# A minibinder against a ChaN domain protein from Mammaliicoccus

The binder covers a mixed surface on the haem-binding uptake Tiki superfamily ChaN domain-containing protein of Mammaliicoccus: hydrophobic patches on several helices, edged by charged side chains and polar loops. All structures here are computed, and the effect of each replacement is inferred from prediction rather than measured.

Target sequence: MAQREICIIGTPHIRLDQSNQYFLESYQRYIEDANVILNKLQQYNPDLIAIEWDIKNKGQLLKDFNLLSRKQLPLQLNEHHFLAIPLALKLKLPTVIPIDNNQMQTRKIRAAFADEYLENDNPIIYQLLNEAKQSHQNKKAQDLSLYEQLTEYHDTVIPLEQVFAIRSLADSPGIAFSLEWSERNQFMANHIMKNALNHDKTVVFTGMSHVRILKFMIESTGLFKVVPSINILK

Starting binder, 76 residues: DQLREDVLLLLREFLRRAKGNEKGQKAIREQIKVIENTPGDVTQQDARDVYFDIKPNVKDDPKLQLVLFDFEAIFF

A model of the two together, with the target as the first chain:
Amino acid sequence: MAQREICIIGTPHIRLDQSNQYFLESYQRYIEDANVILNKLQQYNPDLIAIEWDIKNKGQLLKDFNLLSRKQLPLQLNEHHFLAIPLALKLKLPTVIPIDNNQMQTRKIRAAFADEYLENDNPIIYQLLNEAKQSHQNKKAQDLSLYEQLTEYHDTVIPLEQVFAIRSLADSPGIAFSLEWSERNQFMANHIMKNALNHDKTVVFTGMSHVRILKFMIESTGLFKVVPSINILK
Amino acid sequence: DQLREDVLLLLREFLRRAKGNEKGQKAIREQIKVIENTPGDVTQQDARDVYFDIKPNVKDDPKLQLVLFDFEAIFF
């Protein structure tokens, strides 16, 4: 019996406004970069697509889906307008599934402020934390195409996950941050799995930082095979 | 509205950390005003827009790159 598959695609977060004087040039570049990715995902032939989009904004998602189905664009574009929504339209799927519930908890913000006090209380942890943050920002400053960003290996520890782990060494504020992060990701994983139980192949588009934790939570059920994105994209 | 309070709390701290960087401080102050004046509830997209609007003004400053990291980690 073939096991249900889930493939998680880690994306950058993109914003492109039609009011930007370079809009058309940037839009054409994103479309060209996306086409290679979409052709490979179309060959994989998923029957469900889920995206990191807040469930409270499902109304806007439906509006944007309908606009793209009529070859029209919303005023502001994100990564899903180049990837998930066009893929769903190419596969003639009726929709894409929003899976996120980001409540912006104050504890994450308080944990980030507590990093400042680590300089005095535990300078080694403070230094390691700032090095990990800087490494993440340096990596994002590289001039990579969309294809290059999506084909980077996503099942290794990335700097954002490293920062979360290091921050937890600060006890209460760091642990609170990790708990909020875990709660949000468990919500996303549950929404993916509940929908994927009725499907053969699910593709998930989400920020790169979510890929490893979602894989862990999904695999822990024993109900799904998590297919590495690189197996599809290369 | 809890998300407005959270975004403003973070922005005011980042304004403090941007001391000595006039370009960064100006961008952060502008975003504080945008969030304060947003009608109705602040949305997750409003918080993401703060990140995208600040980023070009601070990305070359190593101190403020840490600010960008925290914004990304909290709101994305």

Binder helix 1 lies against target Ile109 and Phe113, helix 3 faces the loops bearing Arg15 and Gln76, and helix 4 runs past Lys133, Leu160 and Phe164. Each design is made from, and compared with, the best so far, called the parent.

## The polar loops and helix 4

The sequence containing phenylalanine in place of Gln44, in helix 3, is predicted to bind about as tightly as the parent. The glutamine only grazes target Asp54 and Asn102, whereas the ring rests against Asn102 and Gln103. These polar neighbours probably offer it little, and binder Leu9 meanwhile loses target Ile109. Gln44 stays.

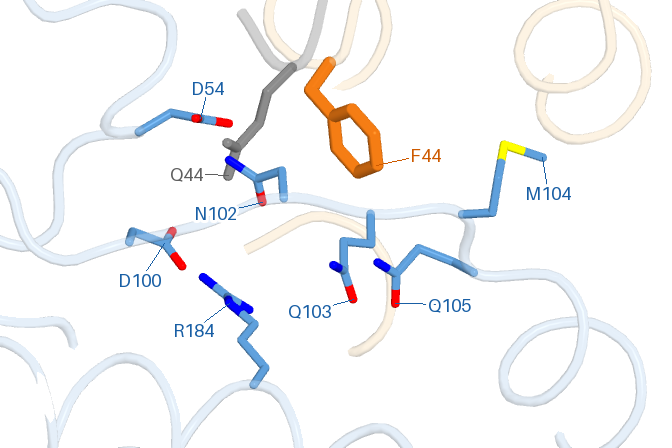
Phenylalanine in place of Gln44 near target Asp54, Asn102 and Gln103, with the old side chain gray, the new one orange and target residues blue. Each close-up shows one of several predicted models, with close polar atoms joined by dashes; the discussion ignores those that don't recur across predictions.

With isoleucine in place of Arg48, one turn along, predicted recognition of the target is poorer. The arginine forms a salt bridge with target Glu52, though it also sits near the like charge of Arg184. Isoleucine merely leans on target Arg15, and binder Gln45 loses its hydrogen bond to target Gln76. The charge seems worth more than the packing, and Arg48 is kept.

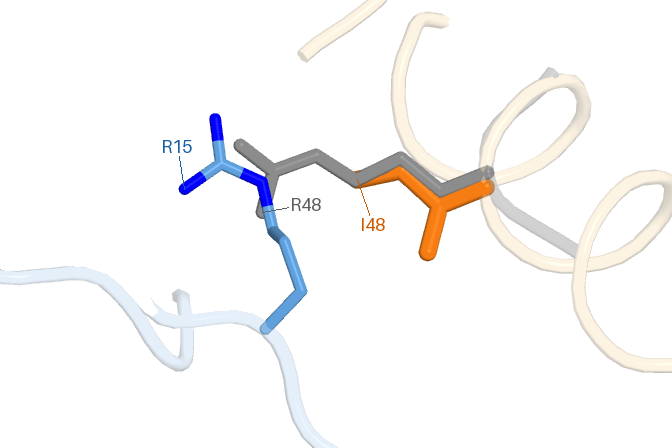
Isoleucine in place of Arg48 beside target Arg15, with the old binder laid onto the new pose.

The next design has glutamate in place of Gln44, tyrosine in place of Phe69, aspartate in place of Glu72 and lysine in place of Phe76. It is predicted to perform far worse than the parent, and cannot be placed reliably on the target.

In the parent, Phe69 of helix 4 nestles among target Lys133, His136, Gln137, Leu160 and Val163, while Glu72 reaches His136 and Lys140. The terminal Phe76 lies on target His13. An added hydroxyl, a shortened acid or a lost ring could each disturb this arrangement, but their effects cannot be separated, and none of the replacements is kept.

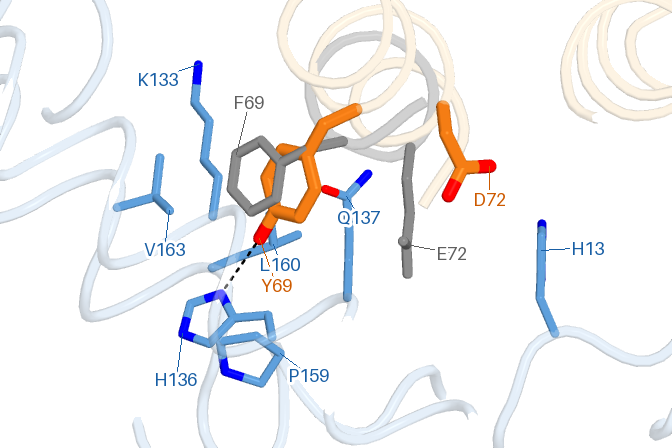
Tyrosine in place of Phe69 and aspartate in place of Glu72, with target Lys133, His136, Gln137, Leu160 and Val163.

## The Phe113 patch and position 48

With phenylalanine in place of Leu10, in helix 1, the predicted affinity rises. Leucine scarcely reaches target Ile109 and Phe113, whereas the larger ring packs against both, plausibly filling a hydrophobic gap. Binder Arg17 also gains target Phe113 and Asp115, and Gln44 gains a hydrogen bond to target Asp100, although Leu9 leaves Phe113 and Arg48 leaves Glu52. This design becomes the parent.

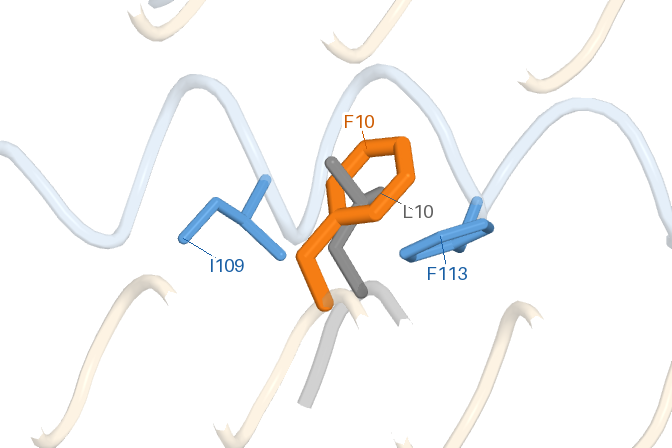
Phenylalanine in place of Leu10, with target Ile109 and Phe113.

The model says leucine in place of Arg48 greatly weakens the interface. In this parent the arginine pairs with target Glu79 and hydrogen-bonds to the backbone of Ile14. Leucine can do neither and settles against target His13, while binder Gln44 and Tyr51 lose hydrogen bonds. As with isoleucine, a hydrocarbon side chain appears ill suited to these polar surroundings, so the arginine remains.

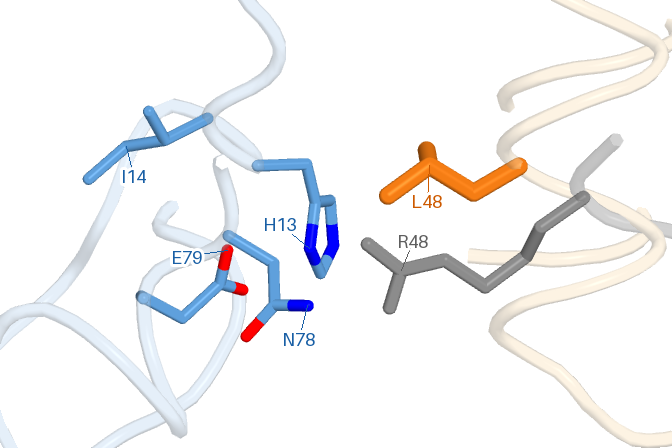
Leucine in place of Arg48, with target His13, Ile14, Asn78 and Glu79.

The sequence containing proline in place of Glu22, in helix 2, is expected to bind with essentially unchanged tightness. Neither residue makes lasting contact with the target, which probably explains the tolerance. The salt bridge from binder Arg17 to target Asp115 disappears without evident cost, and the parent stands.

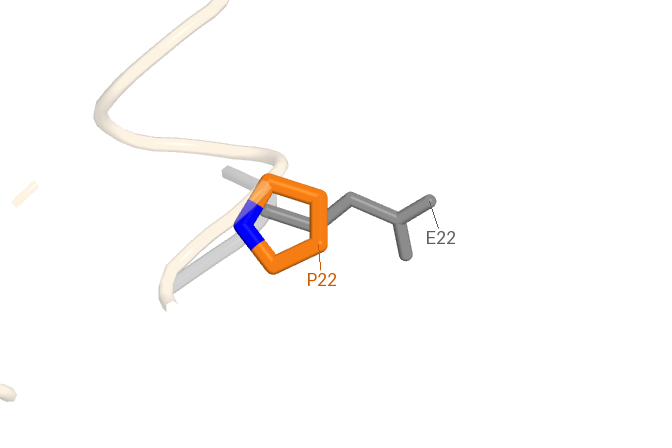
Proline in place of Glu22, with no target residue close enough to be drawn.

Another design combines arginine in place of Glu13, threonine in place of Arg48, glutamate in place of Tyr51 and leucine in place of Phe75. Predicted recognition is far poorer, with no dependable binding arrangement.

In the parent, Glu13 lies on target Phe113 near Glu116, Tyr51 hydrogen-bonds to target Lys140, and Phe75 touches target Ile109 and, through its backbone, Asn102. Losing Arg48 is a reasonable suspect given the earlier designs, but this combination cannot establish the cause. It is set aside.

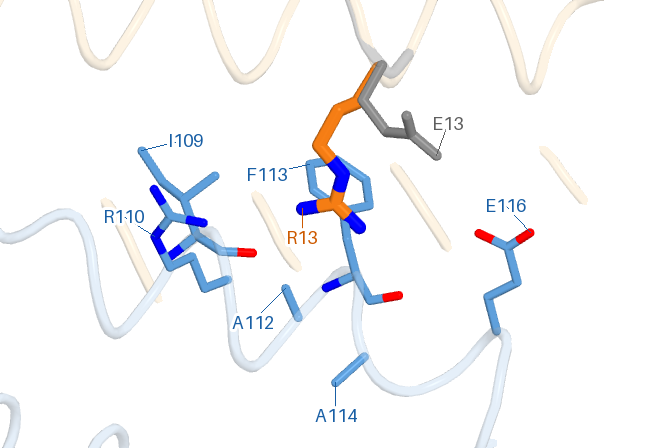
Arginine in place of Glu13 near target Phe113 and Glu116, with the variant laid onto the earlier design's pose.

## The flanks of helices 1 and 3

The variant with leucine in place of Arg16, in helix 1, is predicted to perform better than the parent. Arginine forms a salt bridge with target Glu116, while leucine has no persistent partner, and binder Arg17 loses polar contacts as well. Binder Glu13 no longer sits close to the like charge of Glu116, which may help, but the contacts do not really explain the gain. Leu16 is carried forward.

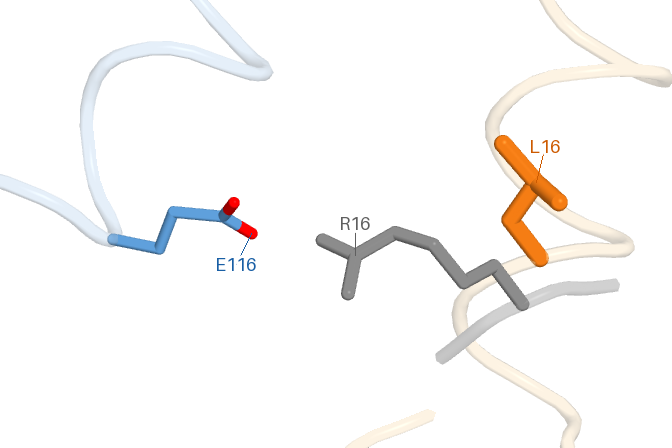
Leucine in place of Arg16, with target Glu116.

With asparagine in place of Asp49, in helix 3, the computed affinity stays about where it was. A salt bridge to target Arg15 gives way to hydrogen bonds with Arg15 and Gln76. A neutral polar group apparently serves as well as the charge, perhaps because binder Asp53 is also there to pair with Arg15. The parent is unchanged.

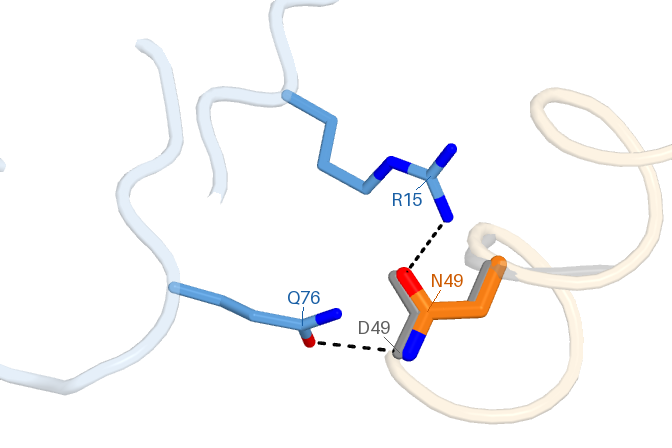
Asparagine in place of Asp49, with target Arg15 and Gln76.

The model says leucine in place of Phe10, restoring the starting residue, weakens the interface. Leucine keeps target Phe113 but loses Ile109. In helix 4, binder Val67 and Ile74 also lose target Phe113 and Phe177, respectively. This supports the idea that the ring's bulk helps seat the binder, and Phe10 stays.

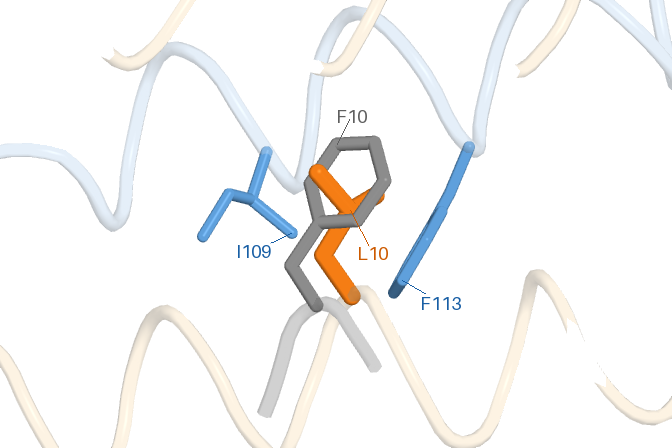
Leucine in place of Phe10, with target Ile109 and Phe113.

The sequence containing asparagine in place of Asp49, glutamate in place of Lys55, asparagine in place of Gln65 and serine in place of Ala73 is predicted to bind more tightly. Asn49 again hydrogen-bonds to target Arg15 and Gln76. Glu55 has no regular partner, but the change removes a positive charge near target Lys140. In helix 4, Asn65 packs against and hydrogen-bonds to target Gln137, which the glutamine only brushed, and Ser73 preserves alanine's contact with target Phe164.

Asn49 alone made little difference, so the gain probably involves the others, though none can be credited individually. All four enter the new parent.

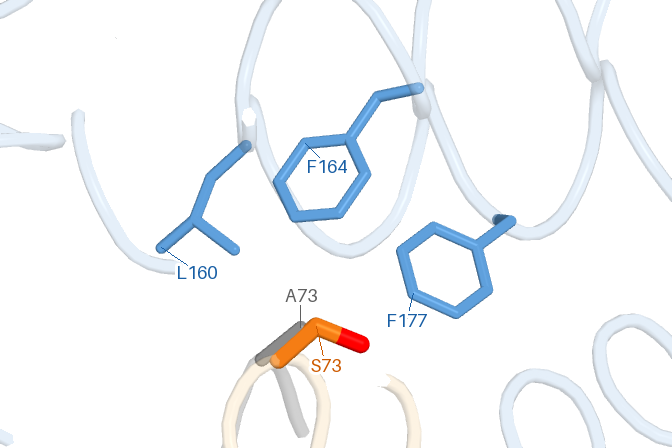
Serine in place of Ala73, with target Leu160, Phe164 and Phe177.

With glycine in place of Asp6, serine in place of Thr43, arginine in place of Gln44 and serine in place of Arg48, predicted recognition is poorer. Glycine gives up the hydrogen bonds from helix 1 to target Gln105 and Thr106, and Ser43 loses threonine's contact with target Asn57. Gln44 hydrogen-bonds to target Asp54, Asn57 and Asp100, whereas Arg44 simply lies against Arg15.

Ser48 also moves to target Arg15, bonding to its backbone, while Arg48 makes only glancing contacts in this parent. The lost polar contacts could account for the decline, but no single replacement is isolated. The parent is retained.

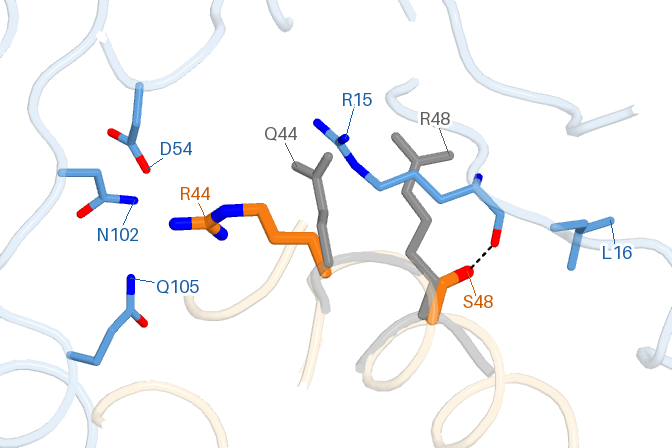
Arginine in place of Gln44 and serine in place of Arg48 near target Arg15, Asp54 and Asn102, with the old binder laid onto the new pose.

## Around target Met104 and Phe164

The variant with leucine in place of Phe75, at the end of helix 4, is predicted to perform on par with the parent. The ring rests on target Gln105, whereas leucine lies against Met104 and bonds through its backbone to Asn102. Binder Leu3, Asp6 and Val7 gain Met104 as Gln2 loses it. The exchange looks roughly even, and Phe75 remains.

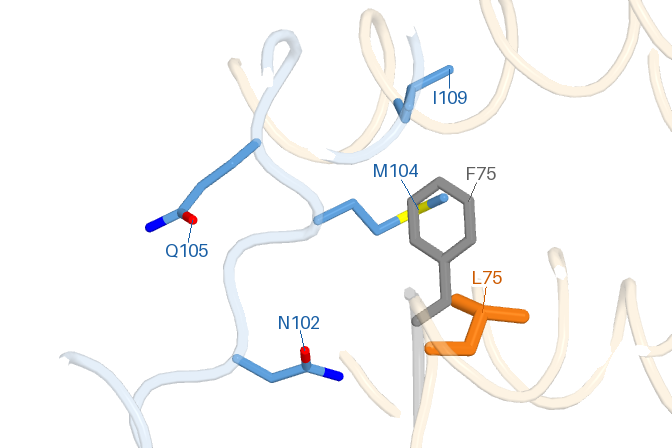
Leucine in place of Phe75, with target Asn102, Met104, Gln105 and Ile109.

With glutamate in place of Gln2, at the start of helix 1, the expected affinity hardly moves. Glutamine packs against target Met104, and glutamate only skims it. That peripheral contact seems to contribute little, and the replacement is not adopted.

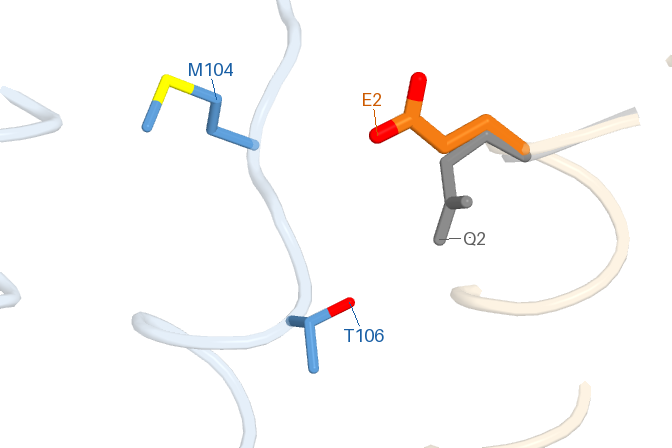
Glutamate in place of Gln2, with target Met104 and Thr106.

The model says isoleucine in place of Phe75 leaves the interface about as strong as before. Like leucine, it trades target Gln105 for Met104 and a backbone hydrogen bond to Asn102, while binder Arg48 picks up a salt bridge with target Asp100. Position 75 appears to accept hydrophobic side chains of different shapes. The parent stands.

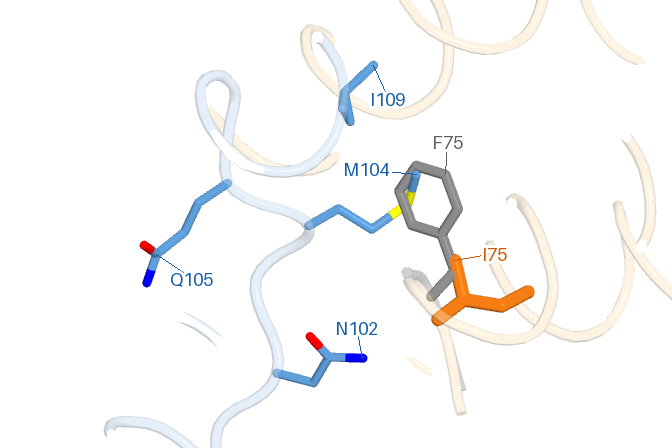
Isoleucine in place of Phe75, with target Asn102, Met104, Gln105 and Ile109.

The sequence containing aspartate in place of Ser73, in helix 4, is predicted to bind far more loosely. Serine sits against target Phe164. Aspartate loses that contact and lies against Leu160, forming a salt bridge and a backbone hydrogen bond with Lys108. Alanine and serine both fit here, so the likely problem is a larger, charged group stripped of water beside hydrophobic residues, a cost the salt bridge would not repay. Ser73 stays.

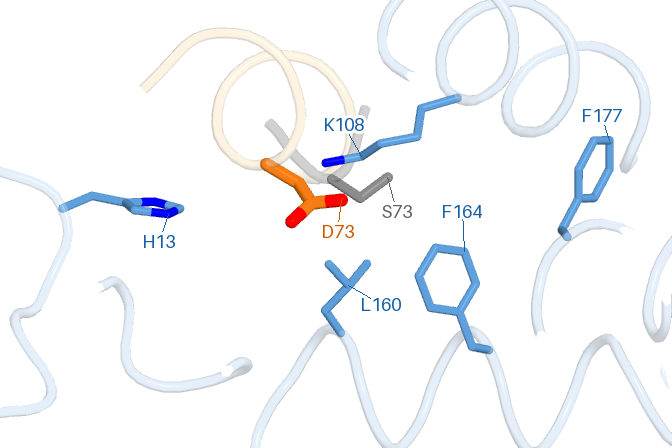
Aspartate in place of Ser73, with target Lys108, Leu160, Phe164 and Phe177.

## The whole interface

The best design carries Phe10, Leu16, Asn49, Glu55, Asn65 and Ser73. It is predicted to bind far better than the starting binder, and its interface is modelled with confidence.

Final sequence: DQLREDVLLFLREFLLRAKGNEKGQKAIREQIKVIENTPGDVTQQDARNVYFDIEPNVKDDPKLNLVLFDFESIFF

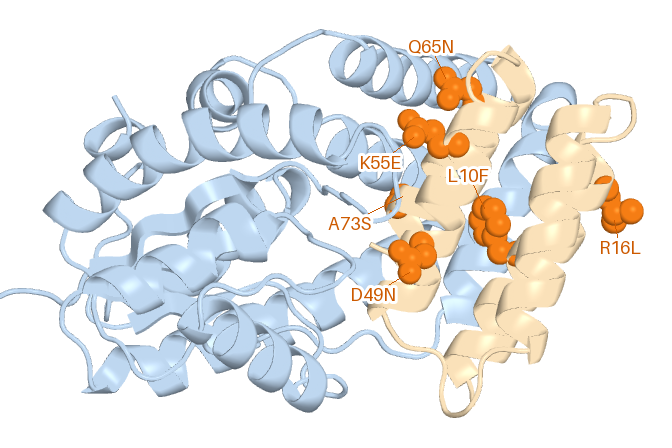
The final complex, with the target pale blue, the binder pale orange and the side chains that differ from the start as orange spheres.

The predictions favor a large aromatic side chain at binder position 10, spanning target Ile109 and Phe113, and a small uncharged one at 73, against Phe164. They prefer arginine to an aliphatic residue at 48, although its partners vary, and leucine to arginine at 16. Position 49 accepts aspartate or asparagine, 75 accepts phenylalanine, leucine or isoleucine, and 2 and 22 tolerate the replacements tried.

Helix 4 carries much of the modelled interface, with hydrophobic packing from Phe69 and Ile74, salt bridges from Asp70 and Glu72, and hydrogen bonds from Asn65. Phe76 and the polar Asp6 and Gln44 add further contacts. These seem worth preserving, though most were changed only in combination or not at all. The predictions argue against shrinking Phe10 to leucine, making position 48 hydrophobic, or putting an acid at 73, even one that gains a salt bridge.